Interviewer: The target is a DUF2007 domain-containing protein from Flavobacteriaceae: MSEQEFETVYSGTEVRVILLKGLLAAAGVDAMVQNDYQAGITAGFGGGTPNTVRLKVHQDDLETAKGVVKDFINNQHTDEA

The starting antibody Fv, numbered sequentially along each chain, is: VH: QVQLQESGPGLVKPSETLSLTCTVSGFSLSSYSLHWVRQAPGKGLEWLGVIYTKGSTYYNTPFTSRLTISVDTSKNQFSLKLSSVTAADTAVYYCARGYHDNSSHWGQGTLVTVSS VL: EIVLTQSPDFQSVTPKEKVTITCRASQSVDDLLHWYQQKPDQSPKLLIKHASESMSGIPSRFSGSGSGTDFTLTINSLEAEDAATYYCQQVLSEPETFGQGTKLEIK

Folding the sequences together gives this model.
Amino acid sequence: MSEQEFETVYSGTEVRVILLKGLLAAAGVDAMVQNDYQAGITAGFGGGTPNTVRLKVHQDDLETAKGVVKDFINNQHTDEA
Amino acid sequence: QVQLQESGPGLVKPSETLSLTCTVSGFSLSSYSLHWVRQAPGKGLEWLGVIYTKGSTYYNTPFTSRLTISVDTSKNQFSLKLSSVTAADTAVYYCARGYHDNSSHWGQGTLVTVSS
Amino acid sequence: EIVLTQSPDFQSVTPKEKVTITCRASQSVDDLLHWYQQKPDQSPKLLIKHASESMSGIPSRFSGSGSGTDFTLTINSLEAEDAATYYCQQVLSEPETFGQGTKLEIK
């Protein structure tokens, strides 16, 4: 029930996900981090092995979160020089 | 069980406003982003816009001046209005609940023909 | 706006052959790309989410791969019921966009 009200807005490396989670928090969005290989395992202390770490947000925060993620990704592309 | 069903007139005259309603059950309209997508006969899928849970909307660029998406939570419905229609707006119109990790839910679609 | 270009537009295929459909994005969408199957007179059905994650109940012959700008849907050993049109969709940013579609027919 509660997980159905959350949606993935970004997937990437743990470093990029943690950075983006901080940017989302600055915008008032409390994002959840999910490692797909160990999804749902809070006692799984080994972490995931692949570069697929997801950020999920509540549906109420979805519009704001998408804006932050779009800016985050666009800054990566525009820094090509 | 999640269900969405489009309804509205199948025929609309040019220059008039196309109005469609999506009636939902099995989930709260206020808990998910809600989308409209259309498909002209023999053509591909075209995303029209979204309404988010807090009521703000985003419309695809060609439709920003003609499209309105709204929600009526008391009726378990959300709606599409497209003004000043032409034959190019003839399509099957789909409503959908936001695309998220666990499921994708679409209505069955309703054909709207724009003709004199 | 992120443009998705699929290839091929149309393909006529013999059963049991391998089919590869590509989707190219005009800019990176990371892995926030979905694949849909649409049969005549039906709404689209989500096959693959996040580039490579098969939805529950989807036959194992369907797989997705790619990230960034280049994505592939593969049908390994095509079956007659796979005759349909396939669409990619990016869900990274508004406006959300679909590829133009790839129609598969069975010989």

All structures and binding changes here are computational predictions, not measurements.

The first round changes VH Thr53 to Leu and VH Asp101 to Glu. What happens?

Designer: VH Thr53 packs against target Gln59 and hydrogen-bonds to its backbone and to Asp60. VH Asp101 hydrogen-bonds to target Thr8 and forms a salt bridge with Lys56. The pair ranks far worse, with no reliable pose. Leucine lacks the hydroxyl and glutamate is longer, so either could be responsible.

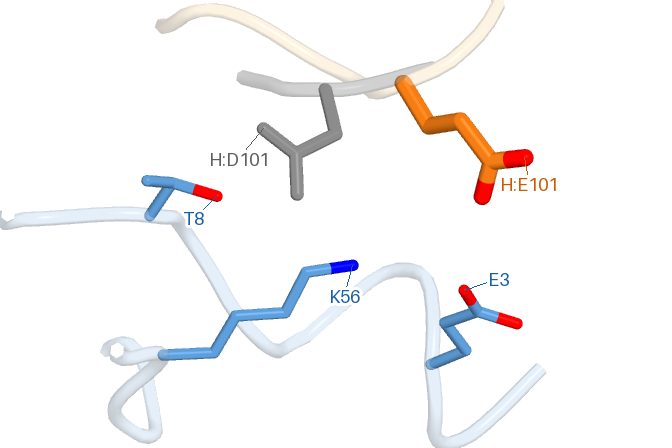
VH Asp101 to Glu, overlaid on the earlier pose, with the old side chain gray, the new orange, and target Glu3, Thr8 and Lys56 blue. Dashes in these pictures mark polar contacts in a single prediction; the description keeps to bonds found in a majority of the models.

Interviewer: What about VH His100 to Lys with VL Glu96 to Tyr?

Designer: VH His100 grazes target Gln4 and Phe6, while VL Glu96 pairs with target Lys66. This is predicted to impair binding severely, and the placement becomes uncertain. Losing the salt bridge is a plausible cause, though neither change is isolated.

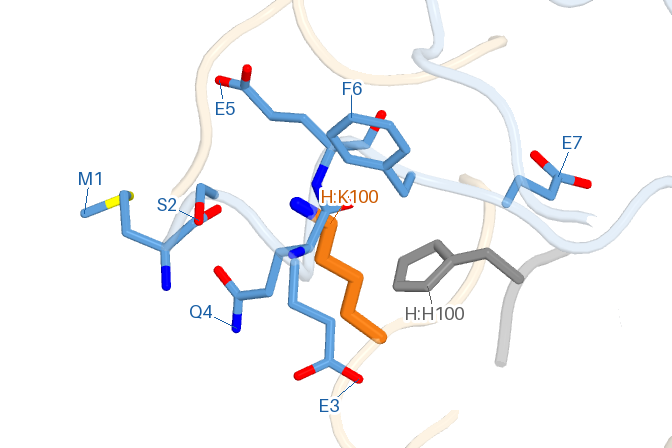
VH His100 to Lys, overlaid beside target Met1 through Glu7.

Interviewer: And VL Glu94 to Lys?

Designer: This CDR-L3 glutamate lightly touches target Lys66 and Lys70. Reversing its charge ranks far worse and leaves no dependable pose, probably because those lysines repel another positive charge.

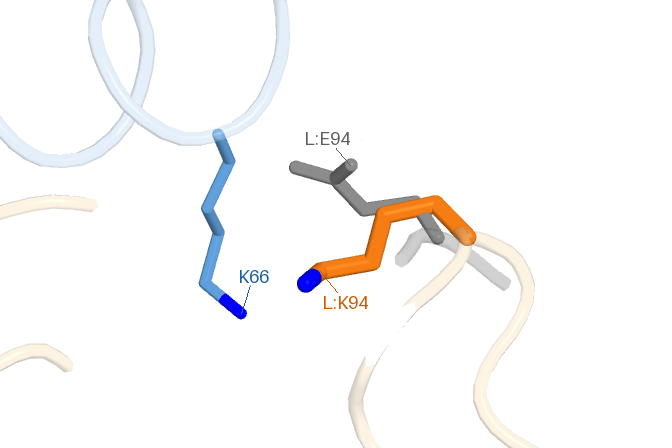
VL Glu94 to Lys, overlaid near target Lys66.

Interviewer: How does VL Leu92 to Tyr fare?

Designer: The leucine, also in CDR-L3, rests against target Ile73. Tyrosine is predicted to be very harmful. No clear complex emerges, and the ring may be too bulky against this helix.

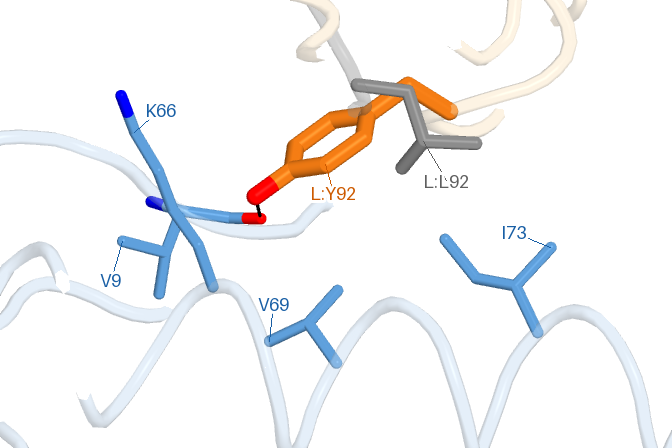
VL Leu92 to Tyr, with target Val9, Lys66, Val69 and Ile73.

Interviewer: What about VH Leu29 to Val with VH His100 to Asn?

Designer: VH Leu29 in CDR-H1 has no steady target contact, and VH His100 in CDR-H3 only brushes target Gln4 and Phe6. The pair ranks far better and replaces the start as the template for further changes. VH Val29 still makes no steady contact, VH Asn100 grazes target Glu7, and VH Asp101 loses its salt bridge to target Lys56. These contacts don't explain the gain, and neither change can take sole credit.

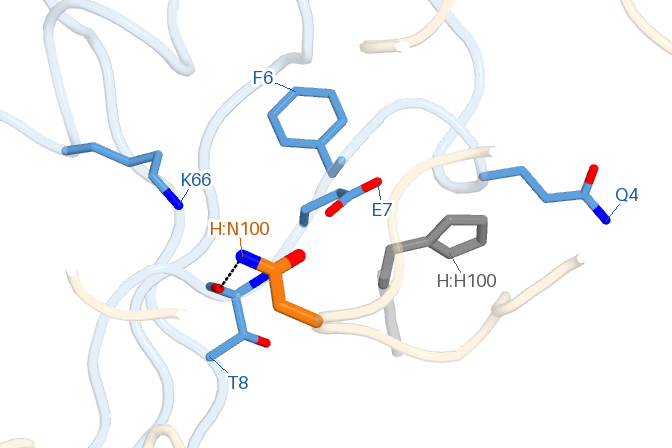
VH His100 to Asn, with target Gln4, Phe6, Glu7, Thr8 and Lys66.

Interviewer: On that template, what does VH Ser33 to Tyr do?

Designer: This CDR-H1 serine hydrogen-bonds through its backbone to target Gln59. Tyrosine ranks far worse, without a trustworthy pose. Such a close backbone approach may leave little room for a ring.

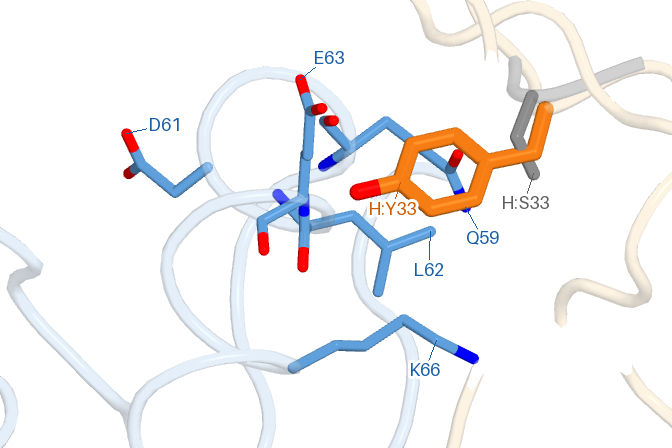
VH Ser33 to Tyr, overlaid near target Gln59, Leu62 and Glu63.

Interviewer: And VL Leu92 to Pro?

Designer: Replacing the leucine that meets target Ile73 is predicted to impair binding greatly. The docking is unresolved, but proline could both reduce packing and distort the loop.

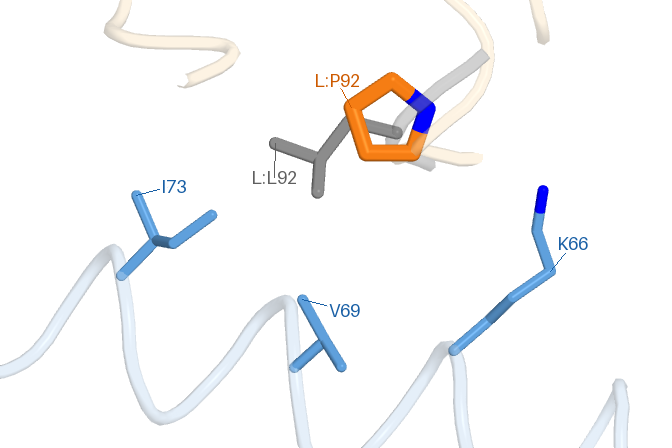
VL Leu92 to Pro, overlaid near target Lys66, Val69 and Ile73.

Interviewer: How about VH Thr53 to Asn?

Designer: This CDR-H2 threonine bonds to target Asp60 and the Gln59 backbone. Asparagine ranks worse. It keeps the Asp60 bond and Gln59 packing but loses the backbone bond. Elsewhere, VL Glu96 loses its salt bridge to target Lys66. Those losses seem to outweigh the gains, which include a restored bridge from VH Asp101 to target Lys56.

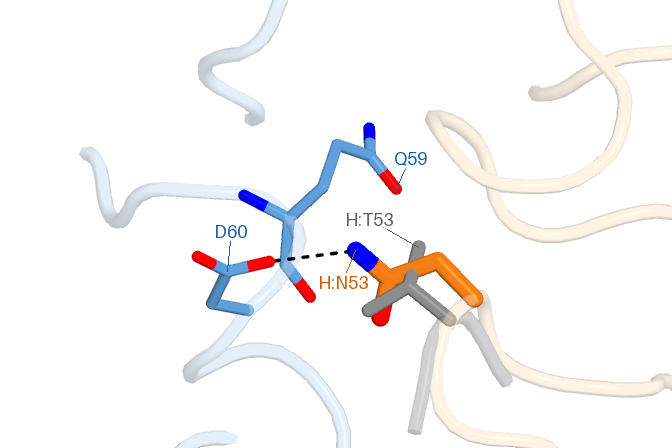
VH Thr53 to Asn, with target Gln59 and Asp60.

Interviewer: What follows from VH Ser33 to Arg with VL Glu53 to Arg?

Designer: VH Ser33 bonds to target Gln59, and VL Glu53 in CDR-L2 forms a salt bridge with target Arg54. Together the changes rank far worse, giving no settled pose. Crowding at the first site or charge repulsion at the second could explain it.

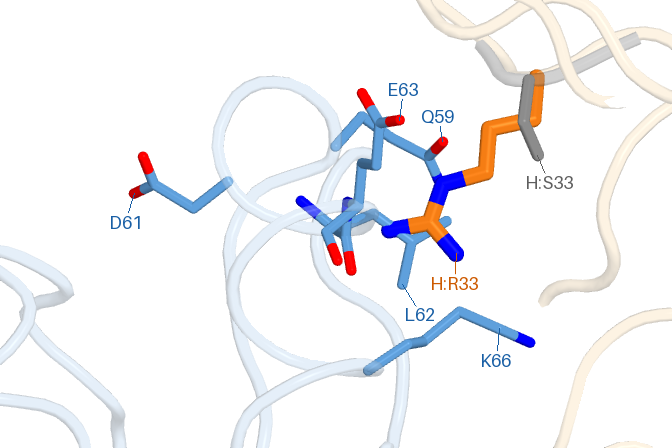
VH Ser33 to Arg, overlaid near target Gln59, Leu62 and Glu63.

Interviewer: And VH Ser56 to Lys?

Designer: This CDR-H2 serine hydrogen-bonds to target Glu63. Lysine is predicted to be very harmful despite its complementary charge. The complex is uncertain, but lysine may be too long for a contact that suits a short hydroxyl.

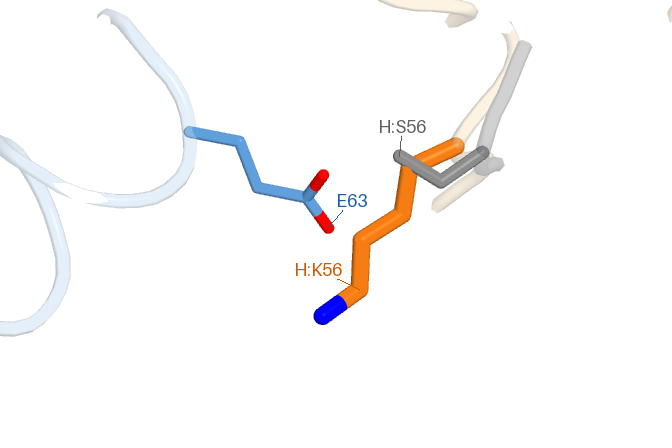
VH Ser56 to Lys, overlaid near target Glu63.

Interviewer: What does VH Thr53 to Glu do?

Designer: It replaces the hydroxyl that engages target Gln59 and Asp60, and it ranks far worse. There is no convincing pose, and a negative charge beside Asp60 is probably repelled.

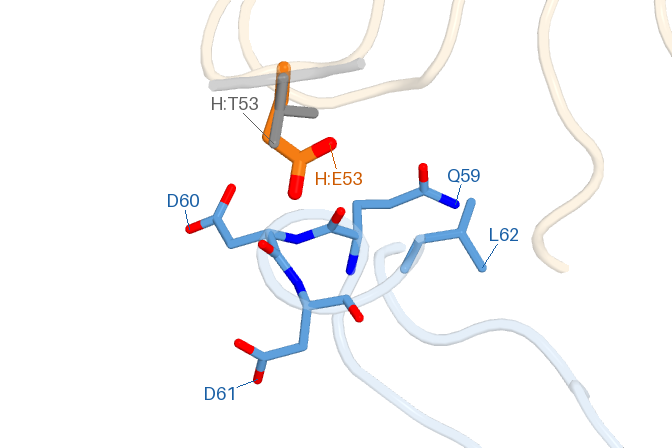
VH Thr53 to Glu, overlaid beside target Gln59 through Leu62.

Interviewer: And VL Leu92 to Asn?

Designer: Leucine offers target Ile73 a hydrophobic partner. Asparagine ranks far worse, with no reliable placement. Since it is roughly similar in size but polar, hydrophobic character appears to matter here.

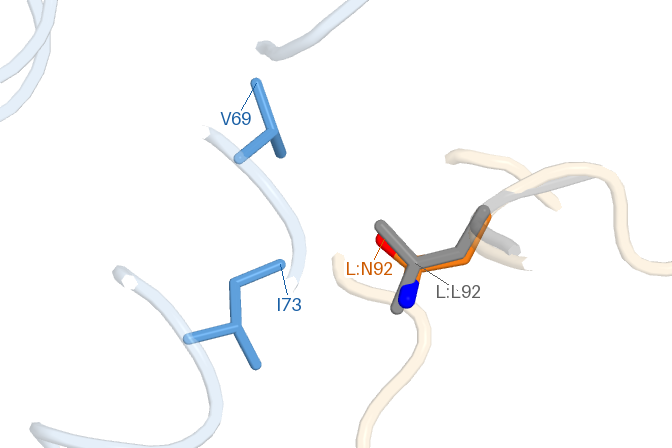
VL Leu92 to Asn, overlaid near target Val69 and Ile73.

Interviewer: What about VH Ser33 to Arg by itself?

Designer: The serine's backbone bonds to target Gln59. Arginine alone is predicted to impair binding severely, again leaving the pose unresolved. It therefore needs no accompanying VL change to do harm, and together with the tyrosine result it suggests limited space.

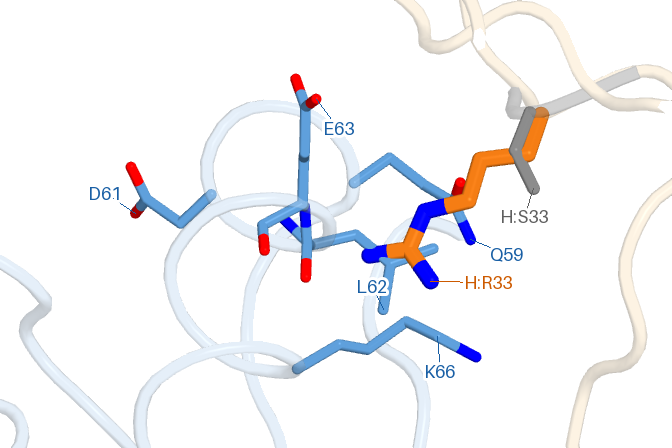
VH Ser33 to Arg, overlaid near target Gln59, Asp61, Leu62, Glu63 and Lys66.

Interviewer: How does VH Tyr32 to Thr fare?

Designer: In the template, this CDR-H1 ring lies against target Glu5 and Gln59. The change is predicted to be harmless, ranking about the same, and is not carried forward. Threonine only skims Gln59, but VH Tyr52 gains a hydrogen bond to target Lys66, and VH Tyr58 bonds and packs with target Glu63. Those gains may offset the lost packing.

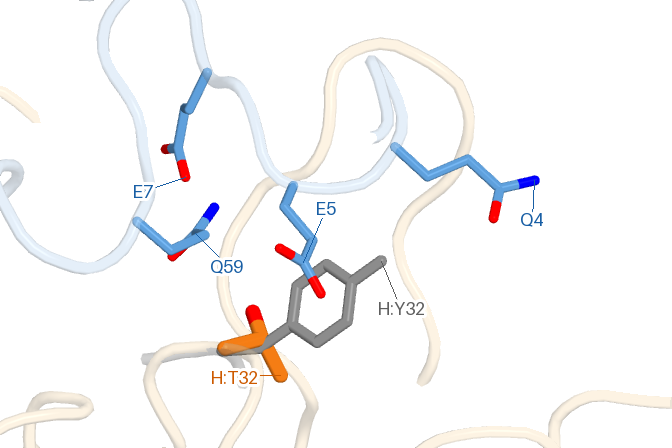
VH Tyr32 to Thr, with target Gln4, Glu5, Glu7 and Gln59.

Interviewer: And VL Asp31 to Ser?

Designer: This CDR-L1 aspartate hydrogen-bonds to target Ser11. Serine ranks better and joins the template. It bonds to the backbone of Ser11, while VH Tyr52 bonds and packs with target Lys66 and VH Tyr58 bonds to target Glu63. VL Leu32 loses its packing against target Val9. The smaller, neutral residue may let the Fv settle more favorably, though similar tyrosine bonds brought no net gain in the previous round.

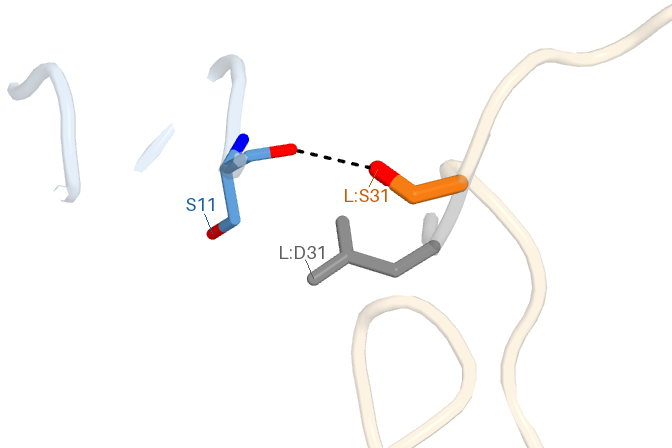
VL Asp31 to Ser, with target Ser11.

Interviewer: What happens with VH Gly98 to Asp?

Designer: This CDR-H3 glycine makes only glancing contact with target Glu7. Aspartate ranks far worse. It forms a salt bridge with target Lys66, while VH Tyr32 loses a hydrogen bond to the target Gln4 backbone. Burying a charge or straining the loop may cost more than the bridge returns.

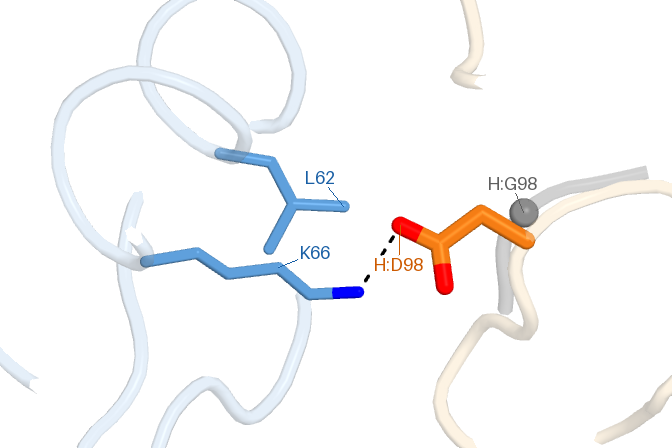
VH Gly98 to Asp, with the old binder overlaid on the new pose near target Leu62 and Lys66.

Interviewer: And VH Thr53 to Pro with VH Tyr99 to Ala?

Designer: VH Thr53 bonds to target Gln59 and Asp60, and VH Tyr99 brushes target Phe6, Glu7 and Gln59. The combination is predicted to be very harmful. Proline keeps the Gln59 packing but neither hydrogen bond, and alanine only grazes Glu7. VH Ser31 also loses its bond to target Glu5, although VL Glu53 gains packing against target Arg54. The missing hydroxyl fits the other VH Thr53 results, but removing the ring may contribute too.

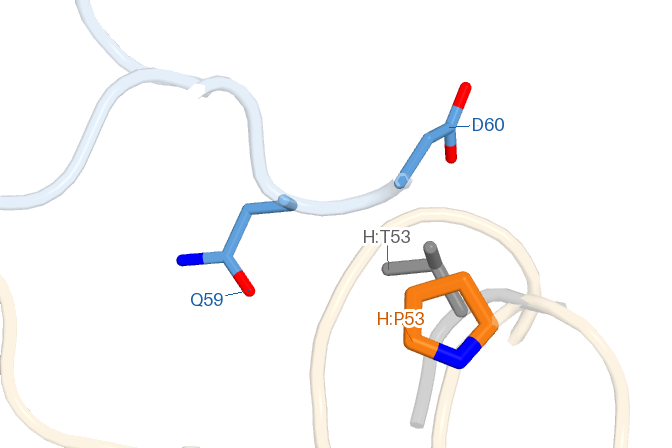
VH Thr53 to Pro, with target Gln59 and Asp60.

Interviewer: Which design ranks best overall?

Designer: The one carrying VH Leu29 to Val, VH His100 to Asn and VL Asp31 to Ser. It ranks far better than the start and has a confidently predicted interface: VH: QVQLQESGPGLVKPSETLSLTCTVSGFSVSSYSLHWVRQAPGKGLEWLGVIYTKGSTYYNTPFTSRLTISVDTSKNQFSLKLSSVTAADTAVYYCARGYNDNSSHWGQGTLVTVSS VL: EIVLTQSPDFQSVTPKEKVTITCRASQSVDSLLHWYQQKPDQSPKLLIKHASESMSGIPSRFSGSGSGTDFTLTINSLEAEDAATYYCQQVLSEPETFGQGTKLEIK

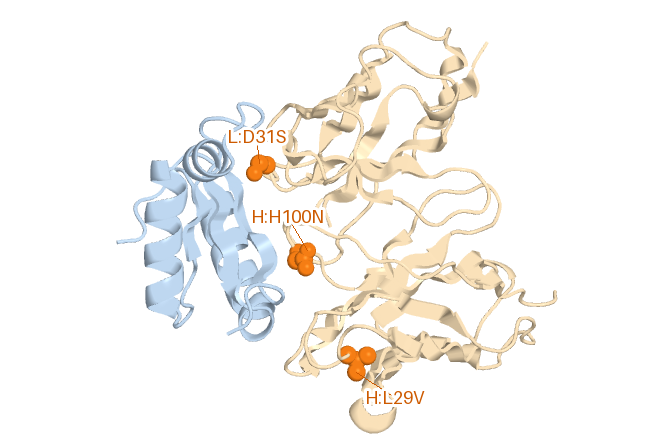
The whole final complex, with the target pale blue, the binder pale orange and side chains that differ from the start as orange spheres.

Interviewer: So what does this target want from a binder?

Designer: Along the target helix from Gln59 to Glu63, the predictions favor small polar residues: VH Ser33 at Gln59, VH Thr53 at Gln59 and Asp60, and VH Ser56 at Glu63. VH Tyr52 and VH Tyr58 add packing and hydrogen bonds nearby. Further along, they favor hydrophobic VL Leu92 against target Ile73, and acidic VL Glu94 and probably VL Glu96 near target Lys66.

On the target's strands, serine is preferred to aspartate at VL position 31, facing Ser11. VH Asp101 and VL Glu53 make modelled salt bridges to target Lys56 and Arg54, though neither is changed alone. VH Val29 and VH Asn100 are favored as a pair, and VH position 32 tolerates threonine.

The predictions disfavor bulk at VH position 33, lysine at VH position 56 or VL position 94, aspartate at VH position 98, and every tested replacement of VH Thr53 or VL Leu92. An opposite charge nearby on the target is not enough to make a charged side chain favorable, as it apparently must also fit the space.